Editing a minibinder against a halobacterial PD(D/E)XK protein

The target is a PD(D/E)XK endonuclease domain-containing protein from Halobacteria.

Target sequence: MTFPDVTRREMRRIDERAGDENGEFAERLVAAHYGITHANDRADWYDCVHEERGTKYEVKATQVRIDGLDPDSRVEVGGRFRLWEGQTRSLLNSDAQNTAWFVFVLLDENGSPVDHRRMRPSTVWSLVRDEFGGWDESGHREMGRQQKVPIEAVF

Starting binder sequence: QVSEEERMGFMDRIHNSISPEDRARYKALVRAIARPRSDEAREEAERLTDELQDRLWREFRAAR

In silico complex, binder last:
């Protein structure tokens, strides 16, 4: 059971609000599950916040299978989690006592939840630097550098 | 209450200036998370990483 604290009624409402947007769906699932505020419009480096404690959560979602980048092969590949250097630095800087979180959400090919796992921003930072070559991919002008990590590094 | 310099100082410490023994253990744990031999091994590596980070953070704060 991936999100046991989300009722069936809540799940339906979340699905209706998010539509086809896997990222928003995952954010709302996390917010409902942990009883925290969905606040993705407050800053570009977190999606949810525990209002009383100030704990920040960044939600990352991917699917277990997506279409491959080579259309001629017609081979599905596992999804990957896109991580941004700037967001990760911001979570680290907000988290003087390791109270901020990445929440990774795994969805099936239809967008239904499969699993989720929390990881500390310090662990994510080290994972990227030590095991995935650092923040070396071109990214977005406003978001900065990125790195992608496979599902197997989280689940 | 904690400055941005303190937070990035902690991350620099983990990567650059903790004891060689702690750094080697930390790197081995992160590798085990990234390339686990089993689901159980990943879960153990994650738990041990969390414990080590908590200890190192406490030591970092105490050294100020």
């Amino acid at each position: 059971m991936t999100f046991p604290d989300v009722t069936r009624r809540e799940m339906r409402r979340i699905d209706e609000r998010a539509g086809d947007e896997n990222g928003e769906f995952a954010e709302r699932l996390v917010a409902a599950h942990y009883g925290i505020t969905h606040a993705n419009d407050r800053a570009d480096w977190y999606d949810c916040v525990h209002e009383e404690r100030g704990t920040k959560y960044e939600v990352k979602a991917t699917q277990v299978r997506i279409d491959g980048l080579d259309p001629d092969s017609r081979v599905e590949v596992g999804g990957r989690f896109r991580l941004w250097e700037g967001q990760t630095r911001s979570l680290l800087n907000s988290d003087a006592q390791n109270t901020a979180w990445f929440v990774f959400v795994l969805l099936d090919e239809n967008g239904s939840p499969v699993d989720h796992r929390r990881m500390r921003p310090s662990t994510v930072w080290s994972l990227v630097r030590d095991e995935f070559g650092g923040w070396d991919e071109s990214g977005h002008r406003e978001m900065g550098r990125q790195q992608k990590v496979p599902i197997e590094a989280v689940f | 209450q904690v400055s941005e310099e303190e937070r990035m100082g902690f991350m620099d410490r983990i990567h650059n200036s903790i004891s060689p023994e702690d750094r080697a253990r930390y790197k081995a744990l992160v590798r085990a998370i990234a390339r686990p031999r089993s689901d159980e091994a990943r879960e153990e590596a994650e738990r041990l990483t969390d414990e080590l980070q908590d200890r190192l953070w406490r030591e970092f704060r105490a050294a100020r």

All structures and effects on binding described here are computed predictions, not measurements.

Step 1. Leucine in place of the binder's Glu4 and arginine in place of Asp39 give a predicted gain. The starting design has no reliable placement, but now Leu4, in helix 1, rests against target Asn93 and makes a backbone hydrogen bond with it. Arg39, in helix 3, forms a salt bridge with target Asp115, which an aspartate would probably repel. Either edit may be responsible, and this design becomes the template for further edits.

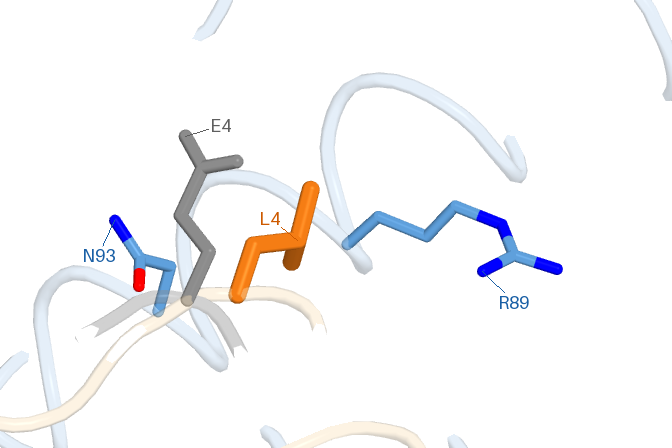
Leucine (orange) in place of Glu4 (gray), with target Arg89 and Asn93 in blue. Dashes in these pictures mark polar contacts in a single prediction; the text follows the consensus of the predictions, so the two can differ.

Step 2. With phenylalanine in place of Met8, methionine in place of Ala34 and tyrosine in place of Arg35, the modelled interface deteriorates sharply. In the template, Met8 lies against target Arg89, Leu92 and Trp125, Ala34 meets target Glu131 and Phe132, and Arg35 pairs with that glutamate. The variant cannot be placed reliably, perhaps because it crowds two sites and removes a salt bridge.

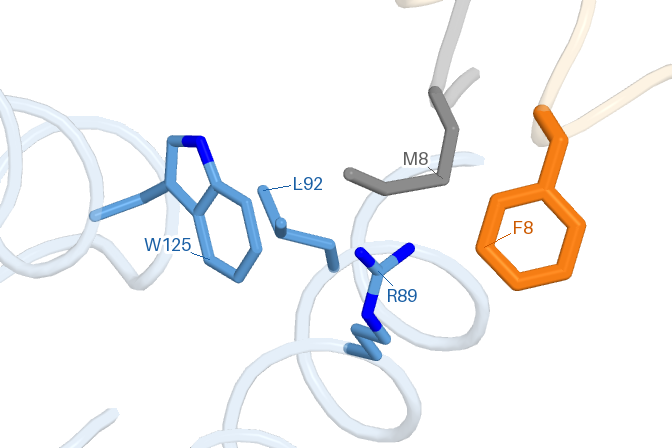
Phenylalanine in place of Met8, overlaid on the template's pose, with target Arg89, Leu92 and Trp125.

Step 3. Lysine in place of Arg7 and methionine in place of Arg39 bring a large predicted loss. The arginines form salt bridges with target Asp95 and Asp115, respectively, and no dependable arrangement emerges without them. Lysine keeps the charge with less reach, while methionine gives it up; either could matter.

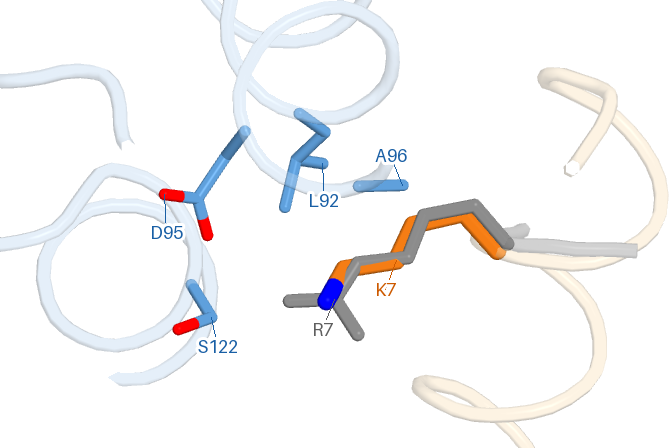
Lysine in place of Arg7, beside target Leu92, Asp95, Ala96 and Ser122.

Step 4. Helix 1 receives tyrosine in place of Arg7, alanine in place of Gly9 and methionine in place of His15, and the modelled interaction gets much weaker. Gly9 has no consistent partner, so the now uncertain placement more likely reflects losing Arg7's salt bridge to target Asp95 or His15's hydrogen bond to target Asp130.

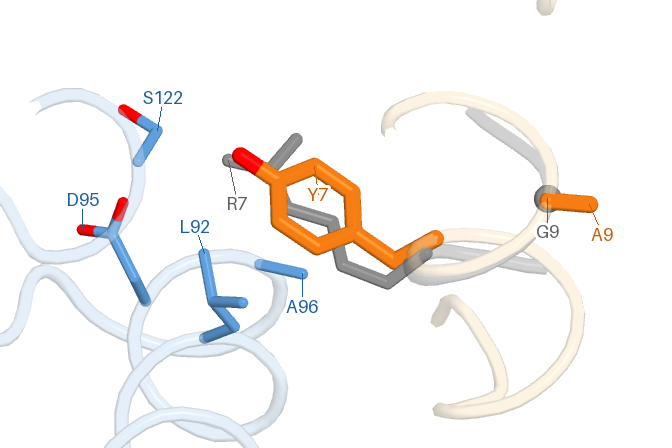
Tyrosine in place of Arg7 and alanine in place of Gly9, with target Leu92 and Asp95.

Step 5. Histidine in place of Gln1, histidine in place of Lys27 and arginine in place of Ile33 produce a large predicted loss. Gln1 and Lys27 only graze the target, whereas Ile33, in helix 2, sits against target Thr123 and Leu127. A charge on that largely nonpolar patch may explain why no clear complex emerges, though the other edits could contribute.

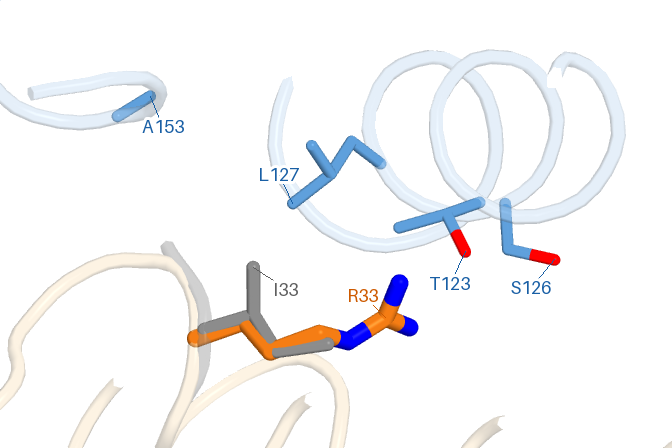
Arginine in place of Ile33, overlaid on the template's pose, with target Thr123 and Leu127.

Step 6. The modelled interface deteriorates greatly with arginine in place of Leu4, glutamine in place of Met11 and serine in place of Pro36. In the template, Leu4 meets target Asn93, Met11 nestles against target Leu92, Ser122 and Trp125, and Pro36 brushes target Glu152. The variant has no settled position, possibly because polar side chains suit these contacts poorly.

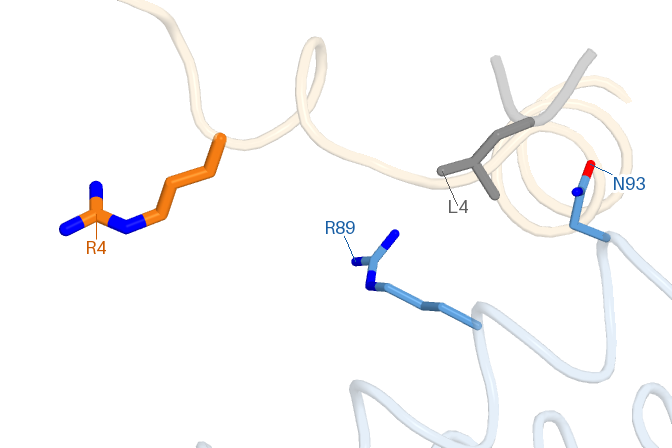
Arginine in place of Leu4, overlaid on the template's pose, with target Arg89 and Asn93.

Step 7. Leucine in place of Lys27, alone, makes the modelled interaction much weaker and leaves the binder's position uncertain. This helix 2 lysine only skims target Asp130 and Glu131, so its contacts do not explain the size of the effect. Longer-range attraction to those acids is one possibility, which would also fit step 5.

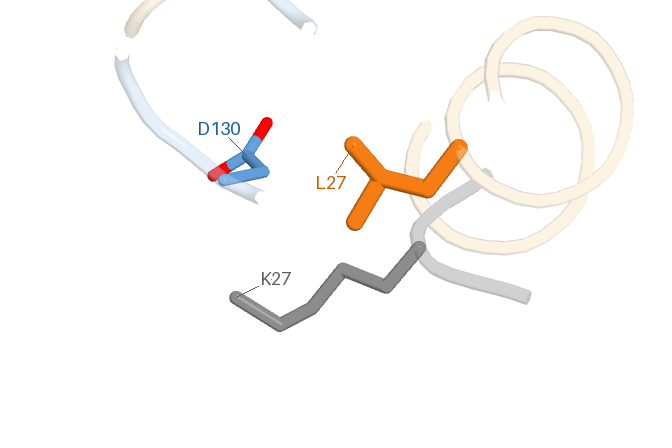
Leucine in place of Lys27, near target Asp130.

Step 8. Tyrosine in place of Met8, tyrosine in place of Pro36 and histidine in place of Gln53 give a large predicted loss, with no trustworthy placement. As in step 2, a rigid ring may fit less well than flexible methionine beside target Trp125. However, the loop proline and Gln53's hydrogen bond to target Ser122 are removed too.

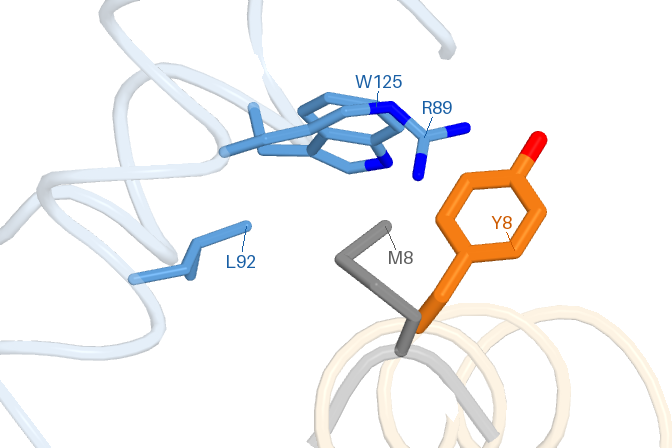
Tyrosine in place of Met8, with target Arg89, Leu92 and Trp125.

Step 9. With tyrosine in place of Arg7, tryptophan in place of Met8 and glycine in place of Ala34, the predicted loss is again large. The binder no longer docks convincingly. Plausible causes are the missing charge opposite target Asp95, extra bulk against target Trp125, and the loss of alanine's methyl group beside target Phe132.

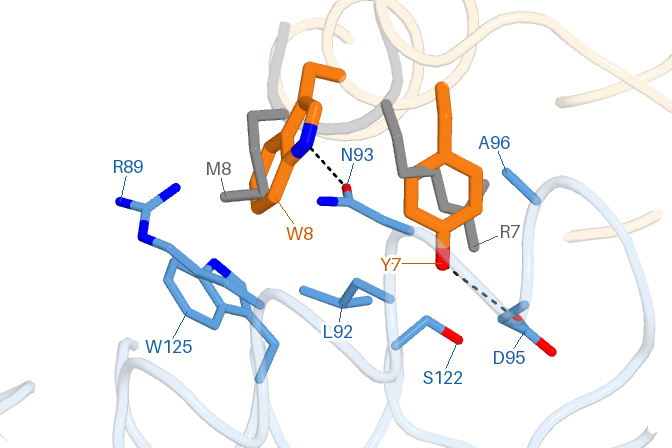
Tryptophan in place of Met8 and tyrosine in place of Arg7, with target Leu92, Asp95 and Trp125.

Step 10. Tyrosine in place of Leu4, isoleucine in place of Arg31 and tryptophan in place of Ala34 leave the modelled interaction about as strong as before. The binder sits differently, however. Tyr4 hydrogen-bonds to target Tyr57, Trp34 lies against target Val64, Leu106, Ile151 and Glu152, and Ile31 has no lasting partner where arginine paired with target Glu131. The new contacts may offset those lost, and the template is retained.

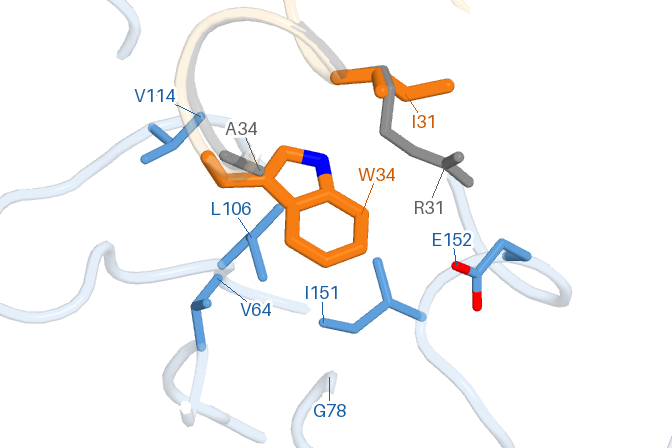
Tryptophan in place of Ala34 and isoleucine in place of Arg31, with the template overlaid on the new pose near target Val64, Leu106 and Ile151.

Step 11. Phenylalanine in place of His15 causes the modelled interface to deteriorate severely, leaving no reliable arrangement. Histidine leans on target Arg129 and hydrogen-bonds to target Asp130. Phenylalanine keeps a ring but, like methionine in step 4, cannot donate that bond, which suggests that the polar contact matters.

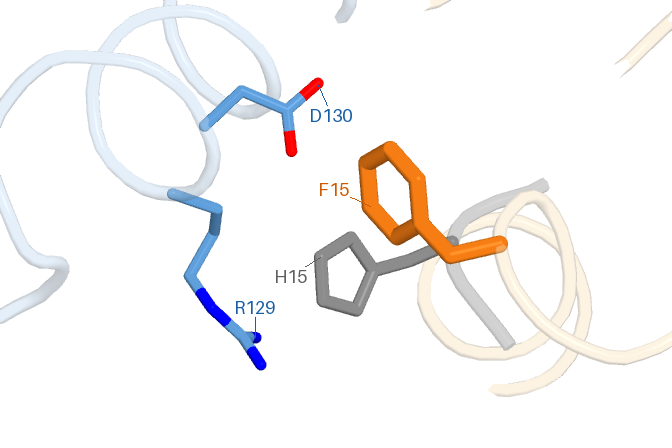
Phenylalanine in place of His15, with target Arg129 and Asp130.

Step 12. Glutamate in place of Ile14, valine in place of Arg31 and alanine in place of Gln53 yield a large predicted loss. The variant, whose position is unresolved, lacks the side chains that pair with target Glu131 and hydrogen-bond to target Ser122. Ile14 has no regular target partner, but a charge there might disturb the binder's own fold.

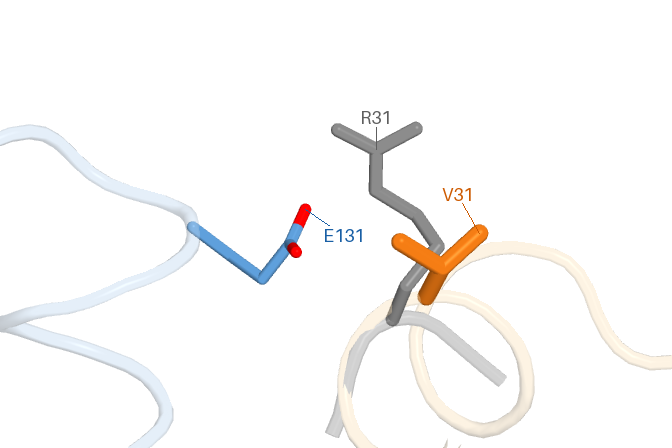
Valine in place of Arg31, overlaid on the template's pose, with target Glu131.

Step 13. Aspartate in place of Glu43 makes the modelled interaction much stronger. The glutamate, in helix 3, has no persistent target contact, whereas aspartate forms a salt bridge with target Arg117. Since the charge is unchanged, the shorter side chain probably positions it better. Nearby, binder Glu46 gains contact with target Met119 and binder Gln53 a hydrogen bond to target Thr123, although binder Arg42 loses its bonds to the backbone of target Glu152 and Phe155. This design becomes the template.

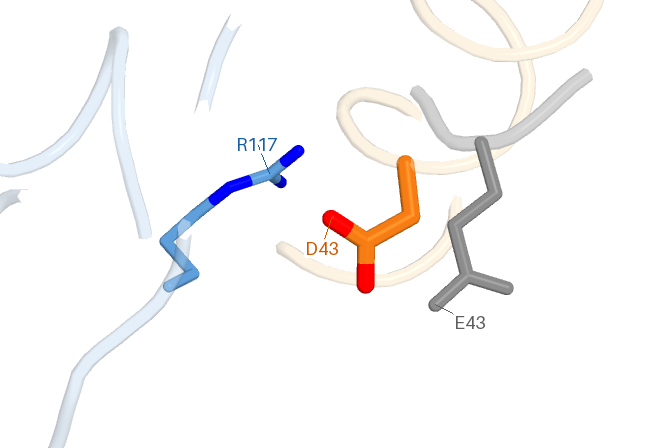
Aspartate in place of Glu43, with target Arg117.

Step 14. Helix 3 takes glutamate in place of Asp50, glutamine in place of Arg61 and leucine in place of Ala63, and the modelled interface improves. Position 50 still touches target Arg120 but loses its salt bridge, and the other two engage nothing consistently, so these contacts do not explain the result. Binder Arg7 and Trp57 newly reach target Ala96, hinting at a better overall seating. All three edits join the template.

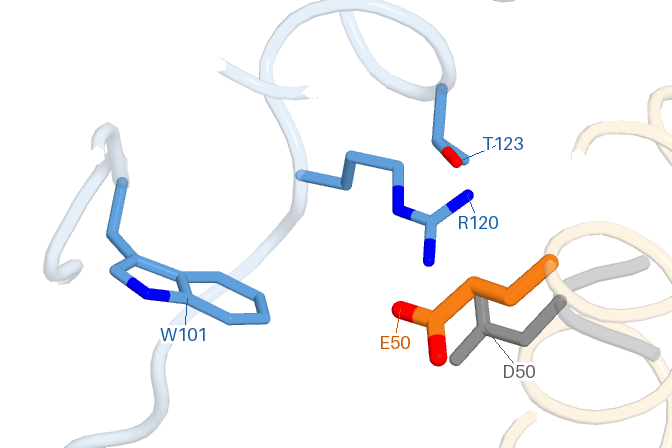
Glutamate in place of Asp50, with target Trp101, Arg120 and Thr123.

Step 15. Tryptophan in place of Arg7 and tyrosine in place of Arg31 lead to a large predicted loss. The template's arginines pair with target Asp95 and Glu131, and Arg7 also hydrogen-bonds to target Ser122. Neutral rings cannot reproduce those salt bridges, which may be why the binder finds no definite seat.

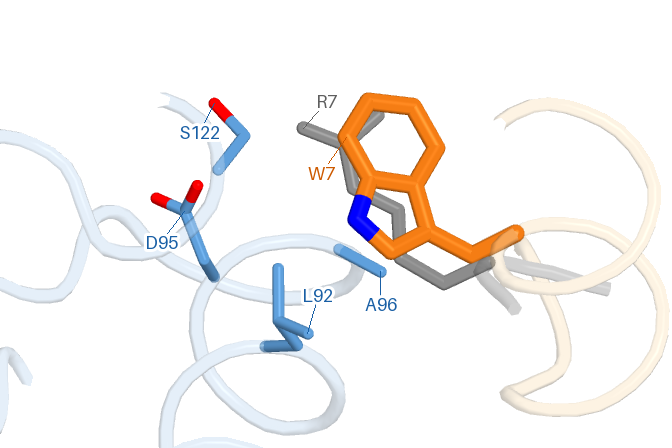
Tryptophan in place of Arg7, with target Leu92, Asp95, Ala96 and Ser122.

Step 16. With valine in place of Arg7 and valine in place of Ala34, the modelled interaction gets far weaker. Val7 keeps only the contact with target Leu92. The binder shifts, and position 34 leaves target Glu131 and Phe132 for target Arg117, Met119, Leu127 and Ala153. These new contacts apparently fail to make up for the old ones.

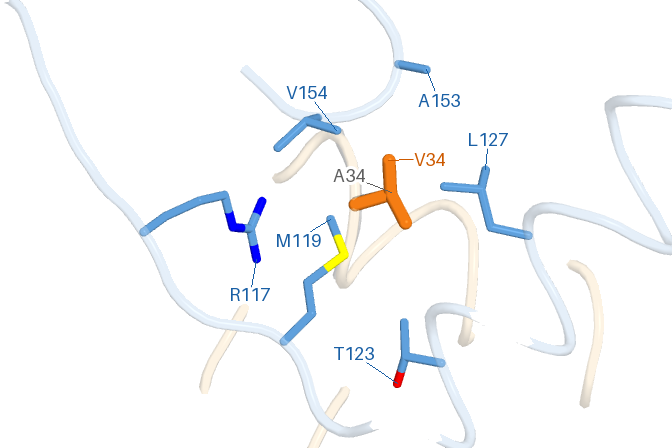
Valine in place of Ala34, with the template overlaid on the new pose near target Arg117, Met119, Leu127 and Ala153.

Step 17. Isoleucine in place of Val30, lysine in place of Arg42 and aspartate in place of Glu50 result in a predicted loss. Position 30 keeps its contacts with target Ser126 and Leu127, while Lys42 bonds to the backbone of target Glu152 and Ala153 instead of Ala153 and Val154. Asp50 regains its salt bridge to target Arg120, but binder Gln53 loses its bond to that arginine and binder Trp57 leaves target Ala96. No single edit can be blamed, and the template stands.

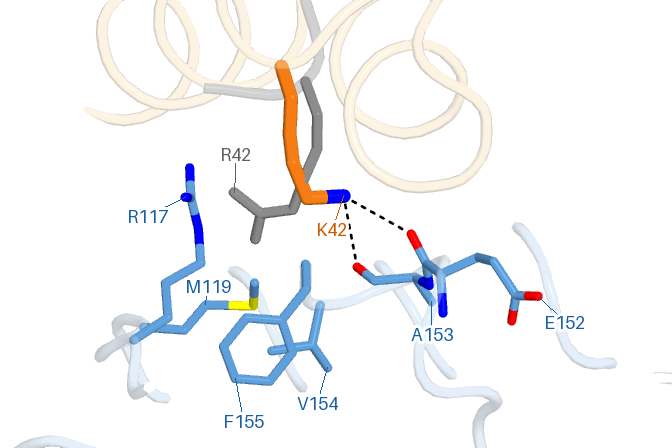
Lysine in place of Arg42, with target Arg117, Glu152, Ala153, Val154 and Phe155.

The best design is the template from step 14, carrying Leu4, Arg39, Asp43, Glu50, Gln61 and Leu63. It has a confidently modelled interface and a large predicted gain over the start.

Final binder sequence: QVSLEERMGFMDRIHNSISPEDRARYKALVRAIARPRSREARDEAERLTEELQDRLWREFQALR

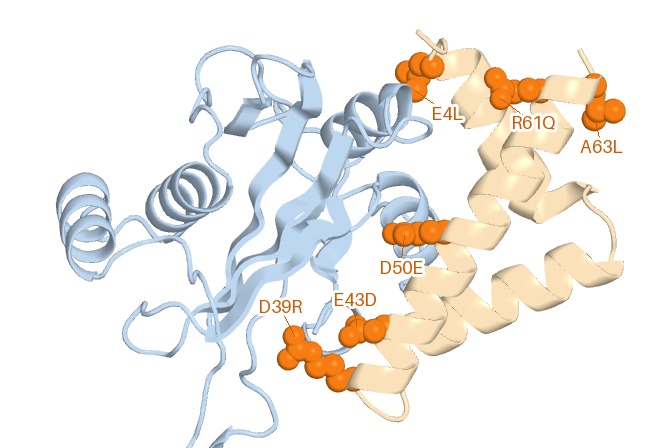
The final complex, with the target pale blue, the binder pale orange and side chains that differ from the start as orange spheres.

The predictions favor a binder that combines modest nonpolar side chains with well-placed charges. On helix 1, this means Arg7 opposite target Asp95, flexible Met8 and Met11 against target Trp125, and His15 bonding to target Asp130. On helix 2, Val30 and Ile33 cover target Leu127, small Ala34 meets target Phe132, and Lys27 and Arg31 lie near target Asp130 and Glu131. On helix 3, Arg39 pairs with target Asp115, Arg42 holds the target's C-terminal backbone, and Asp43, Glu46, Gln53 and Asp54 engage target Arg117 or Arg120.

The evidence is firmest for histidine at binder position 15, lysine at 27 and aspartate at 43, each tested by a single edit; the rest is inferred from contacts and combined edits. The predictions generally disfavor removing charges that face the target's acids, putting aromatic rings at binder positions 7 and 8, and making the nonpolar contacts polar.